Mutating a minibinder against the putative N-acetyltransferase YuaI

The target is the putative N-acetyltransferase YuaI from Aliidongia.

Target sequence: MWSIRSARATDIQAIAKVDVETWQTTYPGMLPDNLLMALDPRQRARQWSRFIAHRPGDTLIAVDEREHVLGFGSCGPQRETLLPYAGEIFTLYVAPDYQGQGVGRQLLVALFQRMIRGGLGSAMLWVLAANPSRYFYERVGGRRVADRLLDMGSFGVPAVAYGWPDLADAVRRAAGARSRID

Starting binder sequence: MSNEEKFKMLKKMLKEIEELLKTQDSSTPEVKKKLEEAEKLLLDLYNNMPPEKDAELPALAAMIELMEEFKQ

Here is the predicted structure of the unmutated complex.
Amino acid sequence: MWSIRSARATDIQAIAKVDVETWQTTYPGMLPDNLLMALDPRQRARQWSRFIAHRPGDTLIAVDEREHVLGFGSCGPQRETLLPYAGEIFTLYVAPDYQGQGVGRQLLVALFQRMIRGGLGSAMLWVLAANPSRYFYERVGGRRVADRLLDMGSFGVPAVAYGWPDLADAVRRAAGARSRID
Amino acid sequence: MSNEEKFKMLKKMLKEIEELLKTQDSSTPEVKKKLEEAEKLLLDLYNNMPPEKDAELPALAAMIELMEEFKQ
């Protein structure tokens, strides 16, 4: 059993640990051990503390009965104002052990509902084209609306934007899609 | 230094390493030193990245993959 709620100041340390854990578990073998030991949850906690204080309600956390964090996400107005979408999902993380259980879908729906309450009627996000998790966004009704090349100096990395032009409709469709297929 | 300036510096460092690898082995002190500097800057960016900028984290992951390839 798990629930979704707004992150509070008392959640910052747990969020920061999961944030660092995402790096440690998402990129296995990519970071040398000395770099993994240098990832600093206290620095991340300071960044999350500032964000949550400045934008209360824009960070949601999924927790079980034992207060284990299953995932979290954040949202707000579109950062670059490049696309005709009012809002943006900044983060959406589901711990590997809980993927495929609907946590990501429920977090996304809750973020959409948060944006609707904040007066944002549409949303988008960026994801690497090579990231297989991007097909999750398609399954929950996101439409591919843009491509760009992230400049890495010596090469570019393709990224894709997914958009939901009507968040109220997106919430309804995500509820229907969950009832048919997980 | 701002996060934007740090990103530009990291991109420049990766390009410099790529150029060095055209004539040097990844085990040379010069390449190893440059890789260590780039890794340190990448961690600084991650640790100090504001949450509303977290969408740039996949770009950092791609840079990590590139740096691992450089070490081969």

Every structure and effect described here is computed, from comparisons of predicted interfaces, and none is measured.

Mutant 1 combines K11V and P51L. The binder's K11, in helix 1, lies against target D151 and M152 and hydrogen-bonds to the D151 backbone, while P51, at the start of helix 3, touches target Q47, W48 and F51. The mutant is predicted to bind more weakly, and the starting sequence remains the working design. No reliable placement emerges for it. Valine cannot make the lysine's hydrogen bond, which may matter, but the two effects cannot be separated.

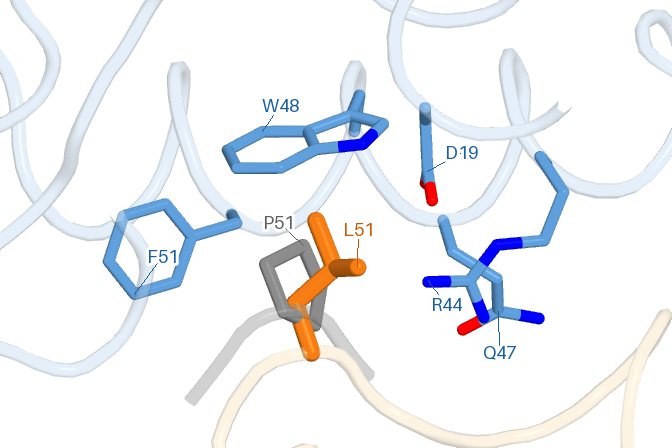
P51L near target Q47, W48 and F51, with the old side chain in gray, the new one in orange and target residues in blue. In every panel, a dashed line is a polar contact in that particular model; a bond that most other predictions lack is treated as absent in the text.

Mutant 2 carries L14I, Y46P and A59K. Binder L14 grazes target M152, and A59 sits against it. Y46, in helix 2, hydrogen-bonds to target D19, contacts W23, L39 and R44, and bonds to R44 through its backbone. Predicted affinity is lower, and the mutations are dropped. The binding mode is uncertain, but proline is a plausible culprit, since it removes the ring and hydroxyl and tends to break helices.

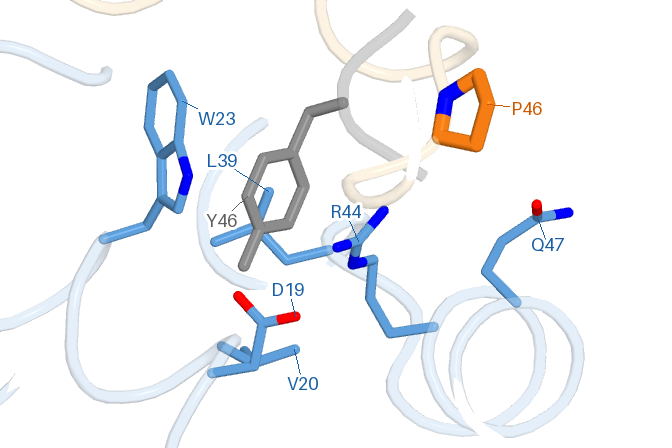
Y46P, overlaid on the earlier design's pose, with target D19, W23, L39 and R44.

Mutant 3 makes A62L and E65I in helix 3, where A62 touches target V157 and E65 touches target M30. The pair is predicted to be harmless but brings no gain, so it is not kept. With the docking unresolved, there is no telling whether the added hydrophobic surface reaches the target.

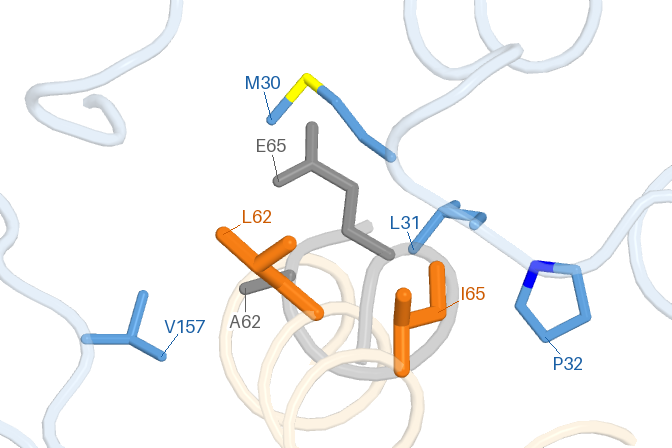
A62L and E65I with target M30, L31, P32 and V157.

Mutant 4 pairs K15Q with P50F. Both binder positions are peripheral: K15 brushes target G153 and S154, and P50, in the loop before helix 3, brushes target Q47. The change is predicted to impair binding and is discarded. The model cannot place this mutant with confidence, and such slight contacts do not explain the result. The proline may help to shape the binder's turn.

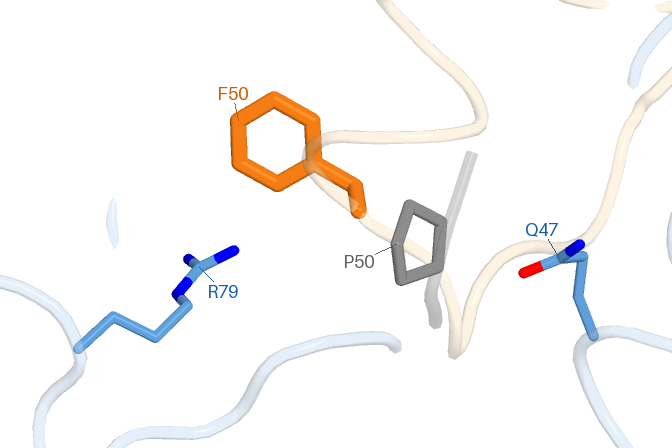
P50F, overlaid on the earlier design's pose, beside target Q47 and R79.

Mutant 5 introduces E52L and D54A early in helix 3. Binder E52 rests on target F51 and F90, and its backbone bonds to R79. Binder D54 touches target T91 and forms a salt bridge with R44, though it also lies near the like-charged D19. This mutant is predicted to bind more weakly and is set aside. Its pose is unreliable, but losing acidic groups near target arginines could cost more than relieving the repulsion gains.

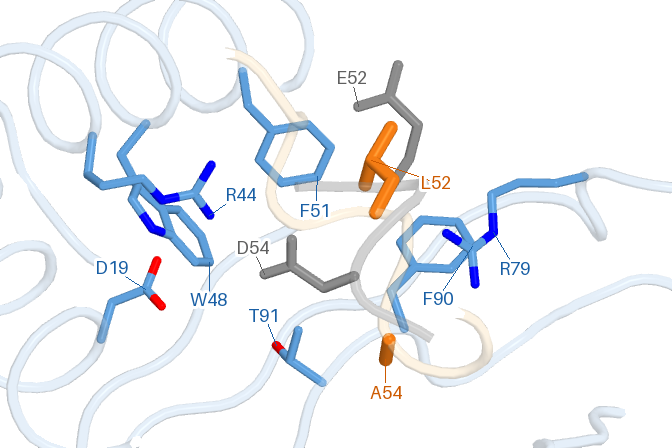
E52L and D54A among target D19, R44, F51, R79 and F90.

Mutant 6 has L14F, at the binder's light contact with target M152, and Y46E, at the tyrosine that meets target D19, W23, L39 and R44. The pair is predicted to be harmful and is not adopted. No dependable complex is obtained. Glutamate would remove the aromatic ring and bring negative charge toward target D19. Both mutants lacking Y46 fare worse, although both also alter binder L14.

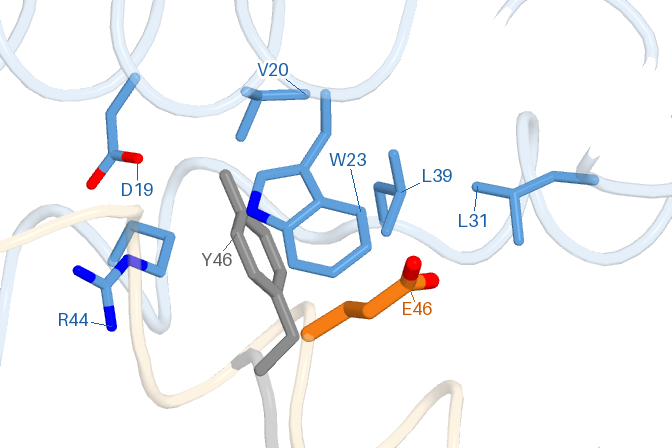
Y46E, overlaid on the earlier design's pose, with target D19, W23, L39 and R44.

Mutant 7 combines E18N and I64M. Binder E18, in helix 1, hydrogen-bonds to target S154, and I64, in helix 3, lies against target W23 and L31. Predicted affinity is about the same, and the working design stays. The new contacts cannot be trusted, but asparagine can still hydrogen-bond and methionine is still hydrophobic, which may explain the tolerance.

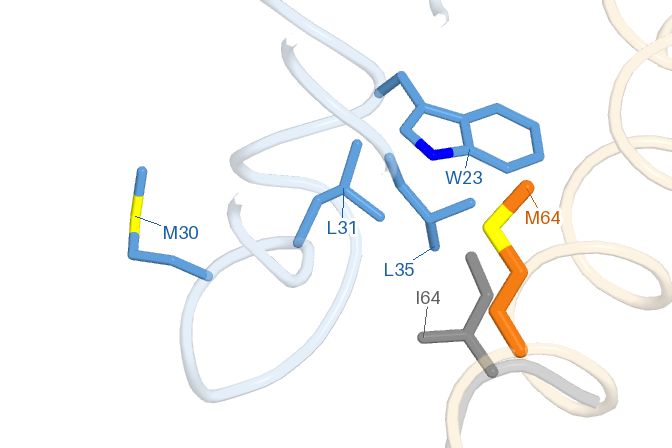
I64M beside target W23, M30, L31 and L35.

Mutant 8 makes L57Q and I64V, changing binder residues that both touch target W23, with I64 also reaching L31. The mutations are predicted to be neutral and are left behind. The placement is again doubtful, so this is only weak evidence that neither original side chain is essential.

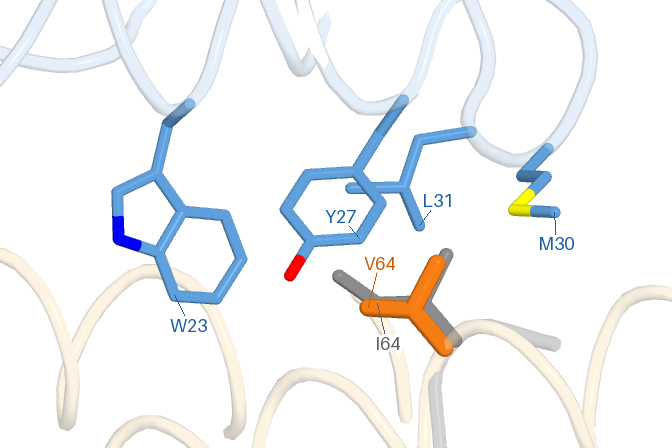
I64V with target W23, Y27, M30 and L31.

Mutant 9 carries M49E, E52I and L60V. The backbone of binder M49, in the loop, bonds to target R44. Binder E52 meets target F51, R79 and F90, and L60 touches target W23. The set is predicted to impair binding and is dropped. There is no trustworthy structure to explain why, though isoleucine and valine both favor helices less than the residues they replace.

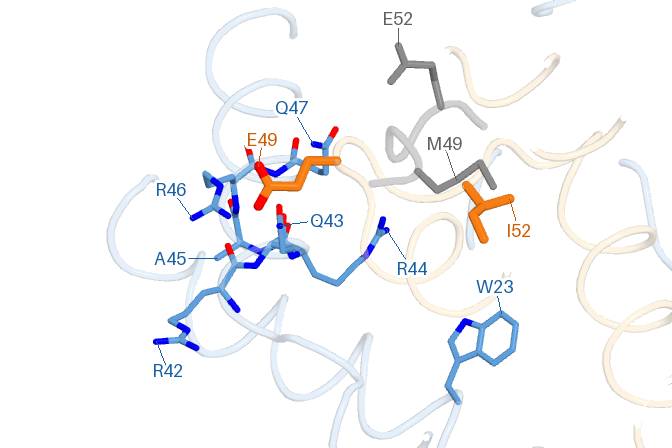
M49E and E52I, overlaid on the earlier design's pose, with target Q43, R44 and Q47.

Mutant 10 makes A55F and E65R in helix 3. Binder A55 only skims target R79 and F90, and E65 touches target M30. The mutant is predicted to bind much more tightly and becomes the working design. F55 now lies against target R79, W126 and R148. R65 stretches along the target loop from G29 to P32, hydrogen-bonds to the G29 and L31 backbones and forms a salt bridge with D33. The ring probably fills space that alanine left empty, while arginine suits the loop's backbone carbonyls and nearby acid. Neither can be credited alone, especially as the binder shifts: its L14 and E18 settle against target M152, and its K11 and N47 lose hydrogen bonds.

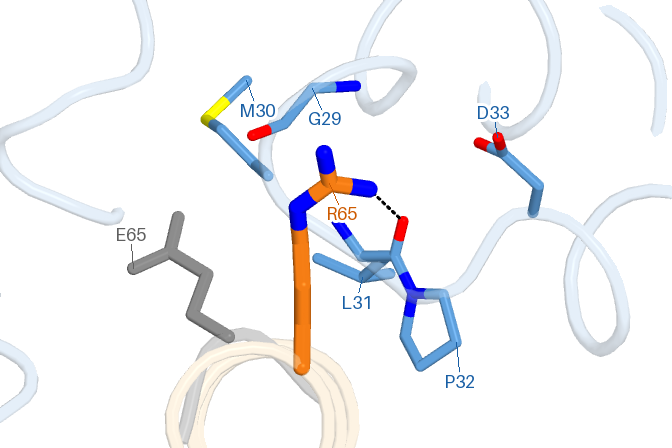
E65R along target G29 to D33, with the earlier binder superimposed on the mutant's pose.

Mutant 11 pairs E18K with F55L. In the working design, E18 touches target M152, G153 and F155, and F55 touches target R79, W126 and R148. Predicted affinity is far lower, and both mutations are rejected. K18 bonds to the target S154 backbone and keeps F155 but leaves M152, while binder L14 and L21 lose their contacts with M152 and F155 respectively. L55 meets target W126, V127, L128 and L150 but neither arginine. A loosened helix 1, the missing aromatic ring or both could be responsible.

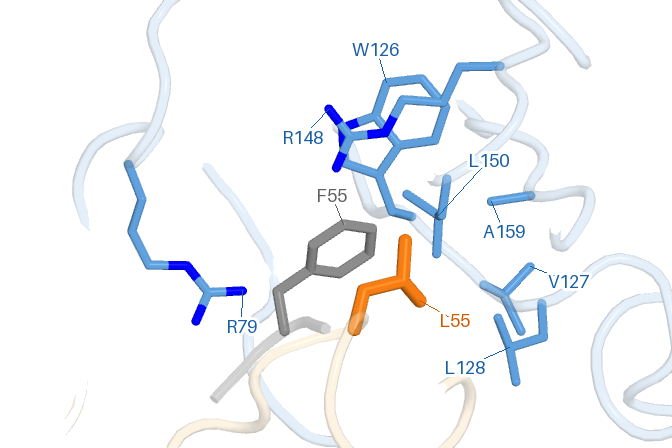
F55L among target R79, W126, L128, R148 and L150.

Mutant 12 combines E18K, E52H and A62K. Binder E18 lies on target M152, G153 and F155, E52 on F51, R79 and F90, and A62 on V157. It is predicted to bind much more weakly and is not kept. H52 retains the glutamate's neighbors, but K62 trades target V157 for M30. K18 again bonds to the target S154 backbone, and binder L14 and L21 lose the same contacts as before. That repetition suggests lysine at 18 pulls helix 1 off its hydrophobic patch, although E18K is never tested alone.

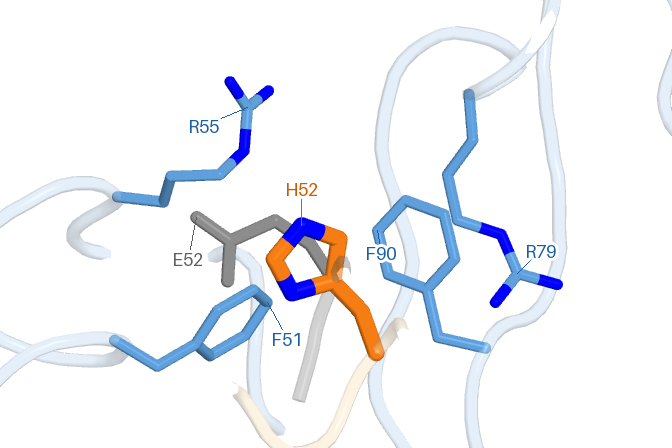
E52H with target F51, R55, R79 and F90.

Mutant 13 has E18A and P51I. Binder E18 contacts target M152, G153 and F155, while P51 touches target W48 and F51 and bonds through its backbone to R79. The pair is predicted to improve binding, and both mutations enter the working design. A18 keeps target M152 and F155, and I51 adds Q47 to the proline's contacts, though binder M49 loses its backbone bond to target R44. Alanine plausibly suits a nonpolar patch better than a charged residue, and isoleucine may cover the aromatic groups more fully. Leucine at 51 was part of a weaker mutant in a different background, so hydrophobicity there is no guarantee.

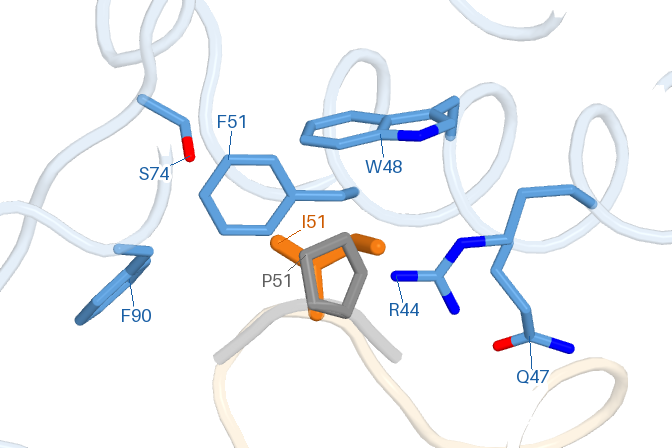
P51I beside target Q47, W48 and F51.

Mutant 14 makes P58I, R65Y and L66Q, all in helix 3. Binder P58 touches target W23, Y27 and L128, R65 grips the target's G29 to D33 stretch, and L66 lies at the fringe of target F155, G156 and V157. Predicted affinity is higher, and all three are carried forward. I58 keeps the same neighbors, and removing a proline may steady the helix. Y65 still covers target G29 to P32 and bonds to the G29 backbone, but gives up the L31 bond and the D33 salt bridge, so positive charge appears dispensable here. Q66 gains a hydrogen bond to the target G156 backbone, and binder Y46 gains one to target R44. Each mutation's share is unknown.

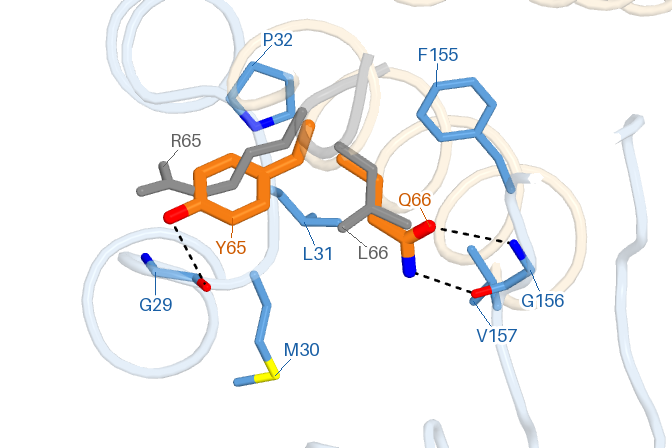
R65Y and L66Q with target G29 to P32 and F155 to V157.

Mutant 15 pairs E52Q with F55Y. Binder E52 touches target F51, R79 and F90, with a backbone bond to R79, and F55 now sits against target W126, V127, L128 and A159. The pair is predicted to leave binding essentially unchanged, so the working design stands. Q52 preserves the glutamate's contacts, suggesting that shape matters more than charge there. Y55 keeps target W126 and A159 but loses V127 and L128, with no evident benefit from its hydroxyl.

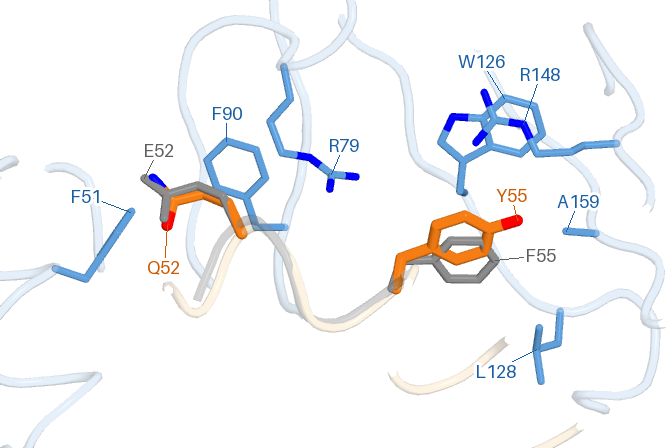
E52Q and F55Y with target F51, R79, F90, W126 and A159.

Mutant 16 introduces E52W and A61W. Binder E52 meets target F51, R79 and F90, and A61 touches target L31. The mutations are predicted to be harmful and are discarded. W52 loses target F51 and the backbone bond to R79. W61 reaches target W23, L31, L35 and L39, but binder L42 and L43 lose hold of target L35. The large ring may wedge helix 2 away, so its new contacts come at the expense of existing ones, though W52 could also account for the result.

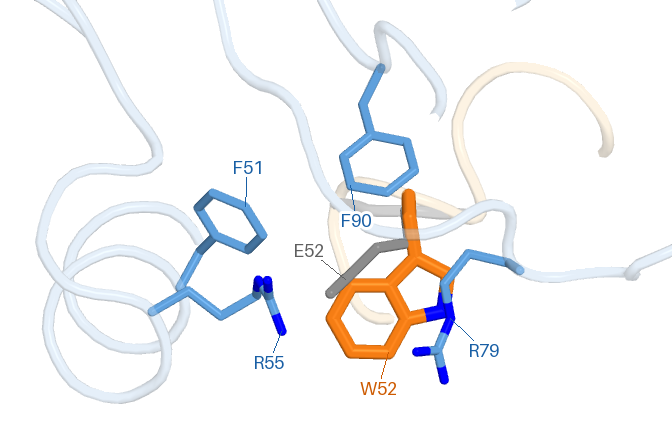
E52W beside target F51, R55, R79 and F90.

The best design overall is mutant 14, which differs from the start by E18A, P51I, A55F, P58I, E65Y and L66Q. It is predicted to bind far more tightly than the starting binder, with a confidently modelled interface.

Final binder sequence: MSNEEKFKMLKKMLKEIAELLKTQDSSTPEVKKKLEEAEKLLLDLYNNMPIEKDFELIALAAMIYQMEEFKQ

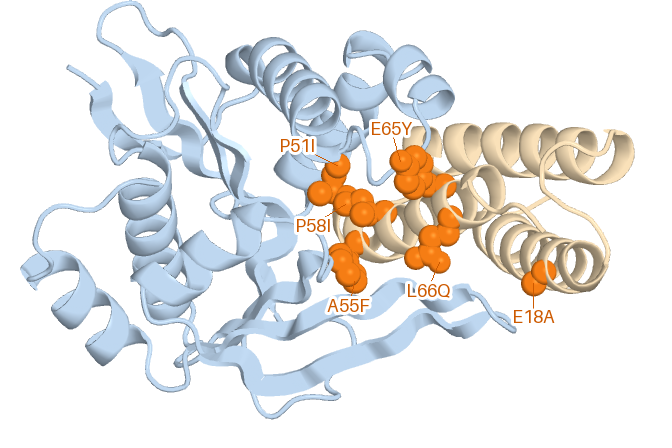
The whole final complex, with the target in pale blue, the binder in pale orange and the side chains that differ from the start as orange spheres.

The predictions favor a largely hydrophobic helix 3 with polar groups at its edges, bearing in mind that every mutation was tested alongside others. At binder position 51 they favor isoleucine against target W48 and F51, at 55 an aromatic ring against W126, and at 58 isoleucine against W23, Y27 and L128. Position 65 suits tyrosine or arginine, which can cover the target's G29 to P32 loop and bond to its backbone, and glutamine at 66 can bond to target G156. Helix 2 contributes Y46 against target W23, L39 and R44, with leucines at 42 and 43 against L35. In helix 1, a small residue at 18 lets binder L14 and L21 stay on target M152 and F155.

The predictions also favor glutamate or glutamine at binder position 52, aspartate at 54 to pair with target R44, and alanine at 61 and 62. They argue against lysine at 18, proline or glutamate at 46, and bulk that gains contacts by displacing a neighboring helix.